# A nanobody against a Chroococcales helix-turn-helix protein

An arginine on a target helix stood out at this site, met by acidic, aromatic and backbone groups from the nanobody's CDR3 loop. It belonged to a helix-turn-helix domain-containing protein from Chroococcales, of which the sequence here may be one domain. All structures and changes in binding described here were computed, not measured.

Target sequence: MPKSLTTSEPNILRPEDFDPPLKRKEPSLPGYWTLKEIATELNISFRRVGYDITGYPQKNIEPSLKAFKVGPIFLVSDENALEYIKRYRERKKS

Starting nanobody (VHH): QVQLVESGGGLAQAGGSLRLSCAASGRTDIIDLVAWFRQPPGKEREFVAAGYWDGGSTYYADSVKGRFTISRDNAKNTVYLQMNSLKPEDTAVYYCAAEDKNIYGFNLEDDYWGQGTQVTVSS

Folding the sequences together gives this model.
């Protein structure tokens, strides 16, 4: 009998753990999320995700989303992106 | 274009409360972050509070945390600033400003601004 290989997945949150389900089917870069992918998932502006990466001092917004900058592009690890999406969804609209 | 009209200002006693309103009209579908700023007499405009038009995070200046609350009623296209425990140093002209979700950067001059409402807090 072949062994079932599960692999690796230190990924505590996985896309299939989300309700409602995540919209993204295929990553642009495996292991990472782009700002556009995150913004689409939350139905928010690209600008809003960007402020959570860089901050916006004049409006007292501090950074809250870690990202790696590769040239002009920010990439967010799966772990950080999924946690950010989860946290965002848990905030209720007034 | 987006038009913003503040209302609800006036005279209050120290320790009292006021609620400011910022009513938006026009292309309200482009609004992202709405912020309140104030300009005390003889001072530069300073940040007070901000919140996203469709929900999520809110932000406050340290001087108003715990006393002021930003909220919204998107059915009425209106953002509110509830100001409790008012102090004389809260005396200022209060402005609301709205970000266009399609413009990136920290340039406050690109925001849409109301004309302001005076708040005066006497001791």

Residues are numbered sequentially along each chain, without an antibody numbering scheme. That arginine was R47, and the target's R48, Y51 and R91 also lay in helices. A target loop supplied Y56, Q58, K59, N60 and I61. Every mutation was made in the binder, and each trial was compared with the parent sequence, meaning the best design up to that point.

## Trial 1: Positions 54, 59, 101 and 103

The combination D54→Q, Y59→F, K101→L and I103→Q was strongly disfavored by the calculation. In the parent, binder D54 formed a salt bridge with target R48, and Y59 rested against target I61. K101 only grazed target S45 and R47, while the backbone of I103 hydrogen-bonded to R47. The variant could not be placed reliably. Losing the salt bridge may have contributed, but no mutation could be singled out.

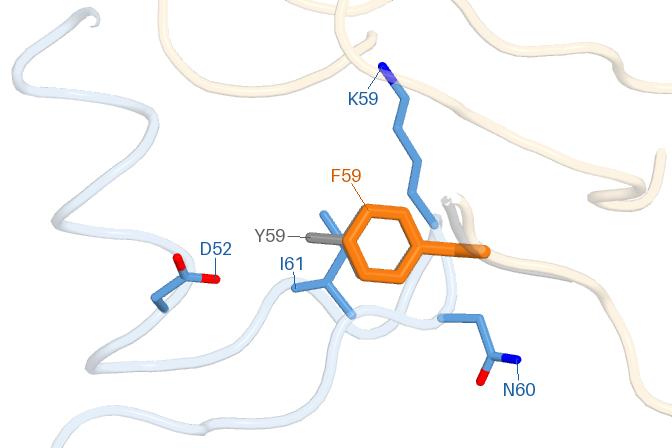
Y59→F laid onto the parent's pose near target K59, N60 and I61, with the old side chain gray, the new one orange and target residues blue. The close-ups each come from a single predicted structure, whose polar contacts are dashed; only those that persist from model to model count as bonds in the text.

## Trial 2: Positions 100, 104, 105 and 108

With D100→L, Y104→H, G105→S and L108→F, the design ranked far worse. Binder D100 and G105 had made backbone hydrogen bonds to target R47, with G105 also bonding to Y51. Y104 had leaned on R47, and L108 on target Q58. No dependable pose emerged, perhaps because so many changes reshaped CDR3.

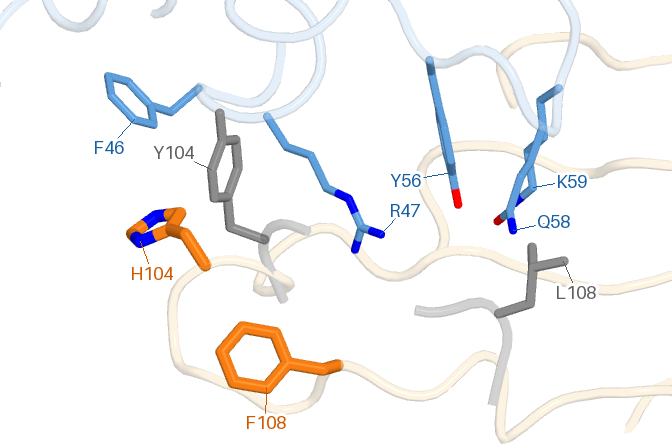
L108→F and Y104→H overlaid on the parent's pose near target R47, Y56 and Q58.

## Trial 3: Position 108

L108→N, in CDR3, was predicted to be neutral. The leucine's packing against target Q58 gave way to a backbone hydrogen bond with target Y56. Binder F106 left target Y51 and Y56 for L35, G50 and F74, and I103 lost its bond to R47. Gains and losses apparently balanced, and the parent sequence was kept.

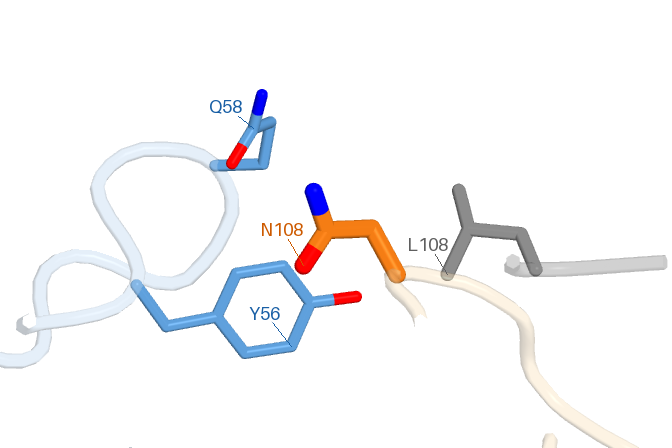
L108→N beside target Y56 and Q58, with the old binder laid onto the new pose.

## Trial 4: Position 52

The calculation heavily disfavored Y52→R in CDR2. The binder's tyrosine had lain against target R48, a common pairing of aromatic ring and arginine. The mutation removed the ring and introduced a like charge, which plausibly explained why no trustworthy pose was found.

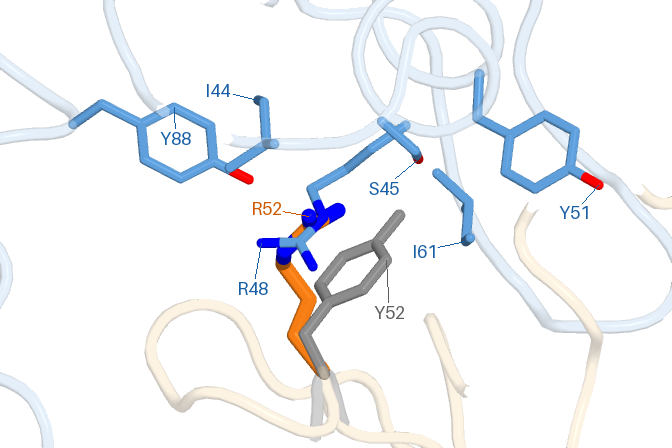
Y52→R superimposed on the parent's pose near target S45, R48 and Y51.

## Trial 5: Position 99

E99→F, in CDR3, was predicted to be highly deleterious. Binder E99 had packed against target R47 and Y51 and formed salt bridges with R47 and K59, linking the helix to the loop. Phenylalanine offered bulk without charge, and its binding mode remained uncertain. Either the size or the missing charge could have been responsible.

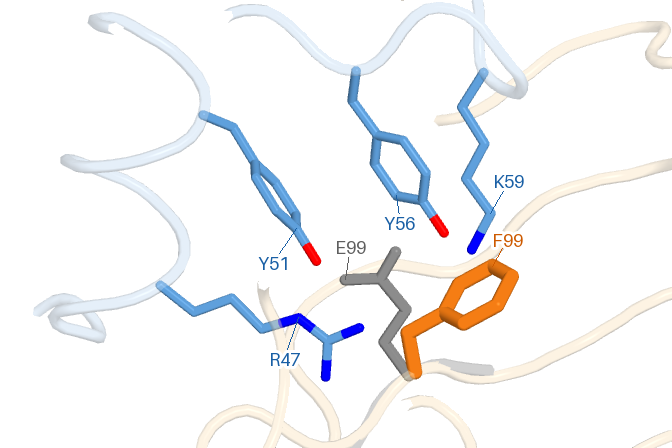
E99→F overlaid on the parent's pose among target R47, Y51 and K59.

## Trial 6: Position 99

E99→Q ranked far worse than the parent sequence. Glutamine nearly matches glutamate in shape and can hydrogen-bond, but cannot form salt bridges with target R47 and K59. Again the complex could not be modelled with confidence. Together with the phenylalanine result, this pointed to the negative charge as the important feature.

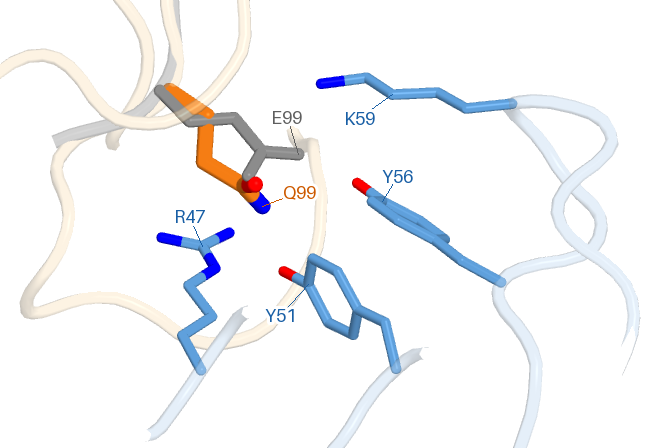
E99→Q laid onto the parent's pose among target R47, Y51 and K59.

## Trial 7: Position 103

I103→E, in CDR3, was disfavored by the calculation. The binder's isoleucine had bonded to target R47 through its backbone, which glutamate could in principle also do, yet the variant lacked a reliable pose. The contacts did not explain this. An extra acid near a basic target residue was evidently no guarantee of a predicted gain.

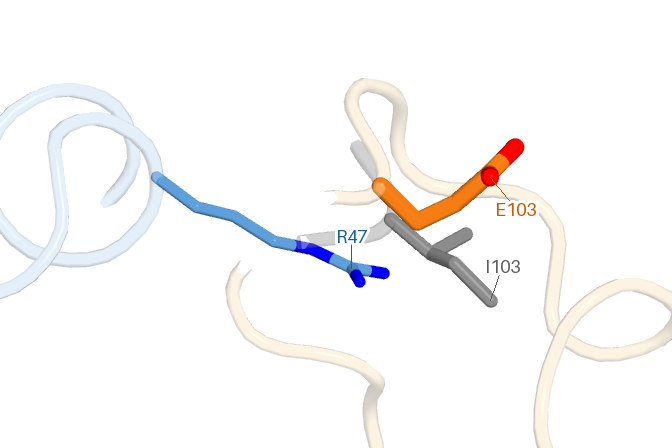
I103→E shown with target R47.

## Trial 8: Position 33

The CDR1 mutation L33→F was predicted to be severely deleterious. Binder L33 had only brushed target K59 and I61, and the variant could not be positioned with confidence. Such faint contacts explained little, although the larger ring may have crowded the interface or the binder's own loops.

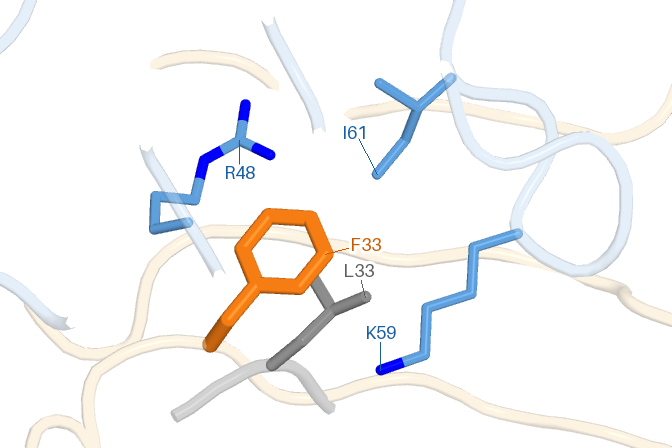
L33→F shown with target R48, K59 and I61.

## Trial 9: Position 106

F106→Y, in CDR3, was favored by the calculation. The binder's ring kept its packing against target Y51 and Y56, and the tyrosine added hydrogen bonds to target T54 and the backbone of G55. Elsewhere, binder D54 gained a salt bridge with target K92. The added hydroxyl probably found polar partners without sacrificing the aromatic fit. This variant became the parent sequence.

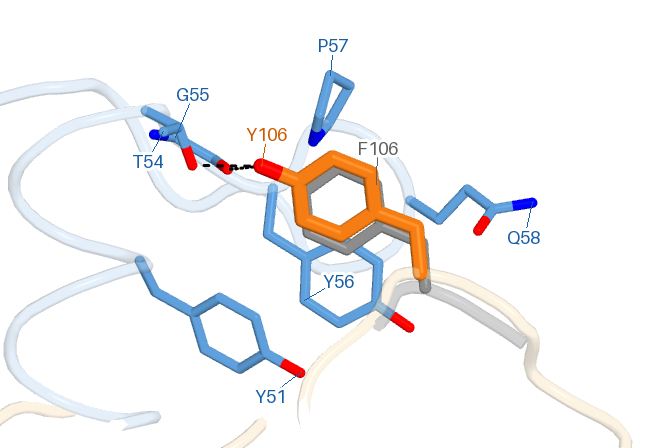
F106→Y shown with target Y51, T54, G55 and Y56.

## Trial 10: Positions 33, 57, 104 and 108

Together, L33→W, S57→V, Y104→S and L108→F ranked much worse. In the parent, binder S57 hydrogen-bonded to target R91, and Y104 covered target R47, G50 and Y51. L108 met target Q58, while L33 scarcely reached K59 and I61. The variant had no reliable placement. It lost the serine hydroxyl and tyrosine ring and added bulk elsewhere, so the causes could not be separated.

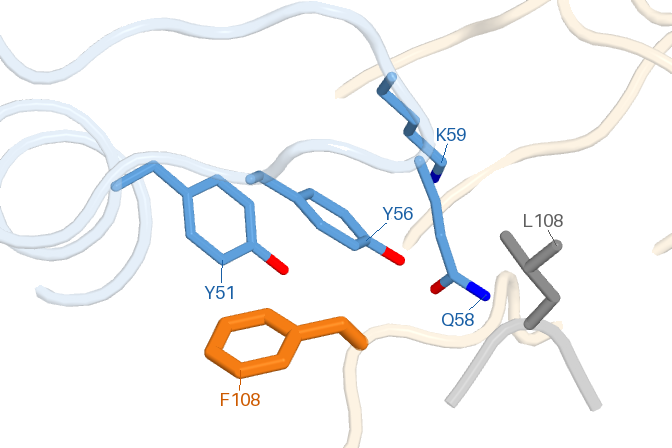
L108→F overlaid on the parent's pose near target Y56, Q58 and K59.

## Trial 11: Position 105

G105→V, in CDR3, was predicted to be deleterious. The binder's glycine had made backbone hydrogen bonds to target R47 and Y51, whereas valine merely pressed against Y51. Binder Y106 also lost its bond to target T54, and D54 its salt bridge with target K92. A side chain here may have kept the loop from settling closely against the helix.

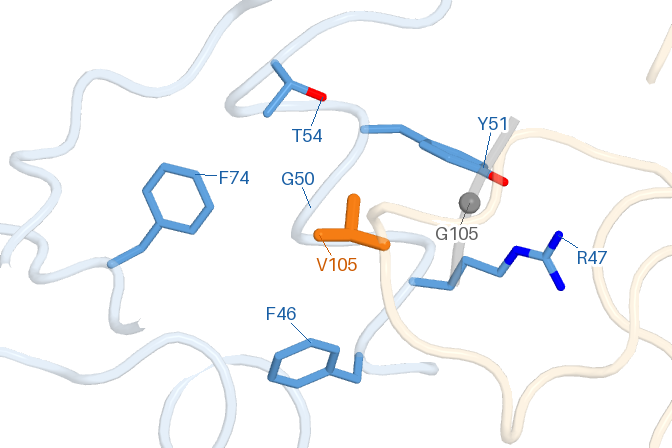
G105→V near target R47, Y51 and T54, with the old binder laid onto the new pose.

## Trial 12: Positions 59, 101, 104 and 108

The set Y59→L, K101→E, Y104→V and L108→M was strongly disfavored. Binder Y59 had rested on target N60 and I61, and Y104 on target R47, G50 and Y51. K101 had lightly met target S45 and R47, and L108 had lain against Q58. No credible pose was obtained. Both the lost rings and the charge reversal were possible causes.

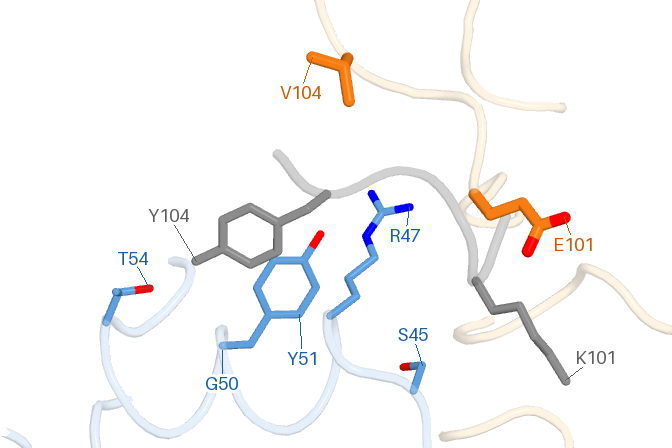
Y104→V and K101→E superimposed on the parent's pose near target S45, R47 and Y51.

## Trial 13: Positions 54, 59, 99 and 106

D54→E, Y59→M, E99→P and Y106→D were jointly predicted to be very deleterious. Binder D54 had paired with target R48 and K92, and E99 with R47 and K59. Binder Y59 had contacted target N60 and I61, while Y106 had packed and hydrogen-bonded around target Y51, T54, G55 and Y56. The variant's pose was unresolved. This was consistent with the earlier results at position 99, although any of the mutations could have contributed.

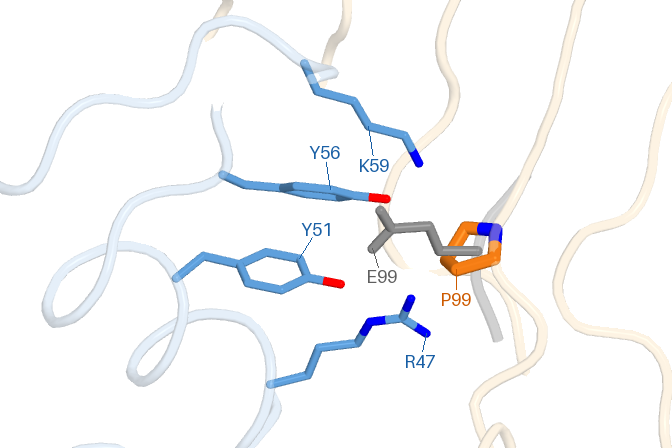
E99→P laid onto the parent's pose among target R47, Y51 and K59.

## Trial 14: Positions 56, 101, 103 and 108

The combination G56→Y, K101→R, I103→K and L108→K was predicted to be beneficial. Binder G56, in CDR2, had hardly reached target R91. The tyrosine nestled against target R48, Y88 and R91 and hydrogen-bonded to target D52. Binder R101 traded the lysine's glancing contacts for a hydrogen bond to the backbone of target N43.

There were losses too. Binder K103 only skimmed target R47, without the earlier backbone bond, and K108 gave up target Q58 for a faint contact with target Y56. Binder G105 lost its bond to target Y51, and Y106 its packing against target Y56. The salt bridge with target K59 passed from binder D111 to D110.

The new tyrosine was a plausible source of the gain, but no mutation was isolated. All four were carried into the new parent sequence.

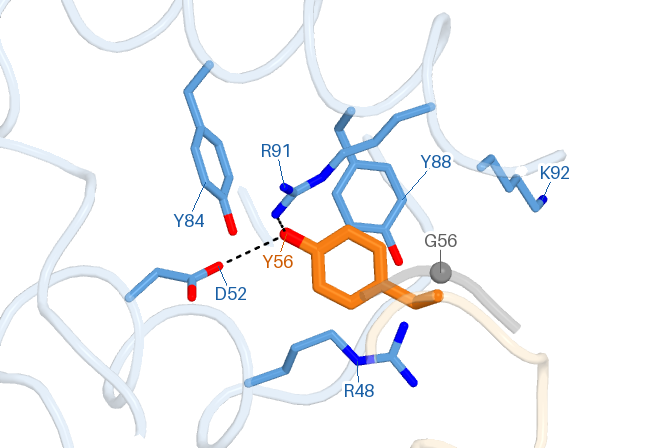
G56→Y shown with target R48, D52, Y88 and R91.

## Trial 15: Position 59

Y59→I, in CDR2, ranked far below the parent sequence. The binder's tyrosine had lain against target I61, and the variant could not be placed reliably. Hydrophobicity alone seemed insufficient, so the tyrosine's shape or hydroxyl may have mattered. Phenylalanine, leucine and methionine had appeared here only alongside other mutations, leaving that question open.

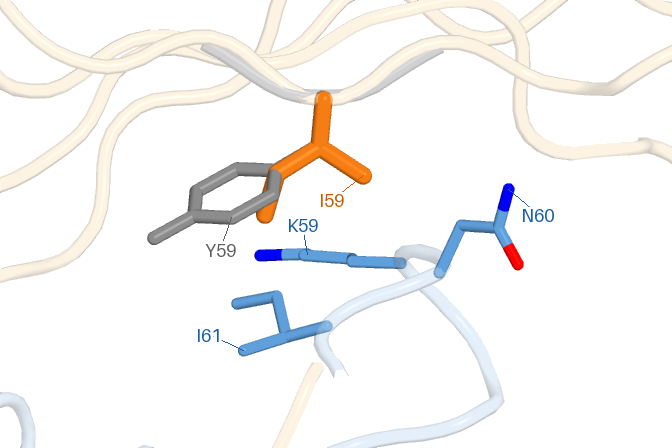
Y59→I overlaid on the parent's pose near target K59, N60 and I61.

## Trial 16: Position 56

The calculation strongly disfavored Y56→N in the binder. Asparagine can hydrogen-bond, but lacks the tyrosine's reach toward target D52 and its broad surface against R48, Y88 and R91. No convincing pose resulted. This supported a role for tyrosine in this background, without showing how much of the earlier gain over glycine it had supplied.

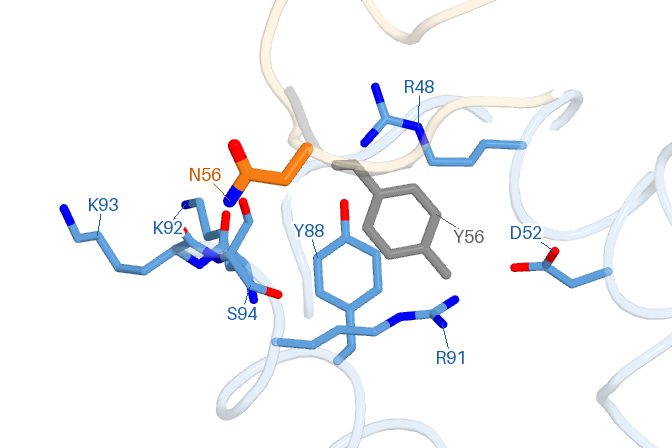
Binder Y56→N superimposed on the parent's pose near target R48, D52, Y88 and R91.

## Trial 17: Position 32

D32→S, in CDR1, was predicted to be highly deleterious. The binder's aspartate had hydrogen-bonded to target S45 and formed a salt bridge with R48. Serine is polar but shorter and uncharged, and the variant's placement was uncertain. The lost charge pairing was a likely reason.

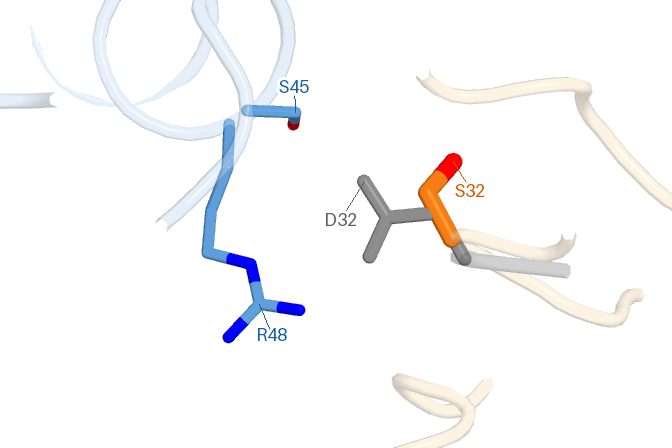
D32→S laid onto the parent's pose beside target S45 and R48.

## The final design

The best design was that of trial 14, carrying G56→Y, K101→R, I103→K, F106→Y and L108→K. It ranked far better than the starting nanobody, although its predicted interface was only moderately confident.

Final sequence: QVQLVESGGGLAQAGGSLRLSCAASGRTDIIDLVAWFRQPPGKEREFVAAGYWDGYSTYYADSVKGRFTISRDNAKNTVYLQMNSLKPEDTAVYYCAAEDRNKYGYNKEDDYWGQGTQVTVSS

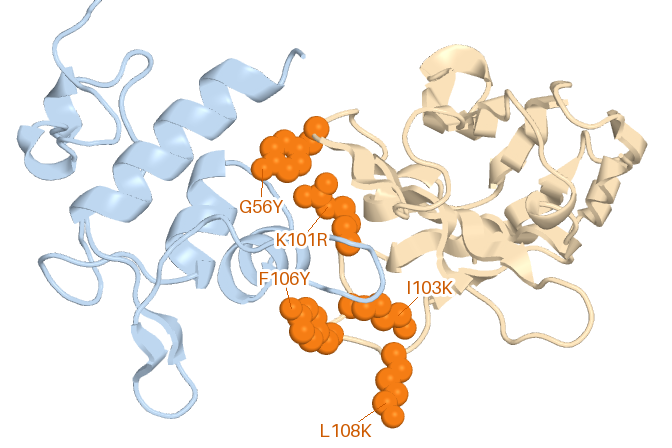
The whole final complex, with the target pale blue, the binder pale orange and the side chains that differ from the start as orange spheres.

## What this target wants from a binder

The predictions favor well-placed acids facing the target's basic residues: binder E99 between R47 and K59, and D32 beside R48 and S45. Binder D54, D110 and D111 also made salt bridges in the final model, but none was tested alone.

They also favor tyrosines in the binder: Y52 against target R48, Y56 among R48, D52, Y88 and R91, Y59 against I61, and Y106 at Y51 and T54. Glycine at binder position 105 appears to let the backbone approach R47, while position 108 seems more tolerant.

The calculations argue against neutralizing binder E99 or D32, putting arginine at 52, or shrinking the tyrosines at 56 and 59. They also disfavor added bulk at 33 or 105, and glutamate at 103.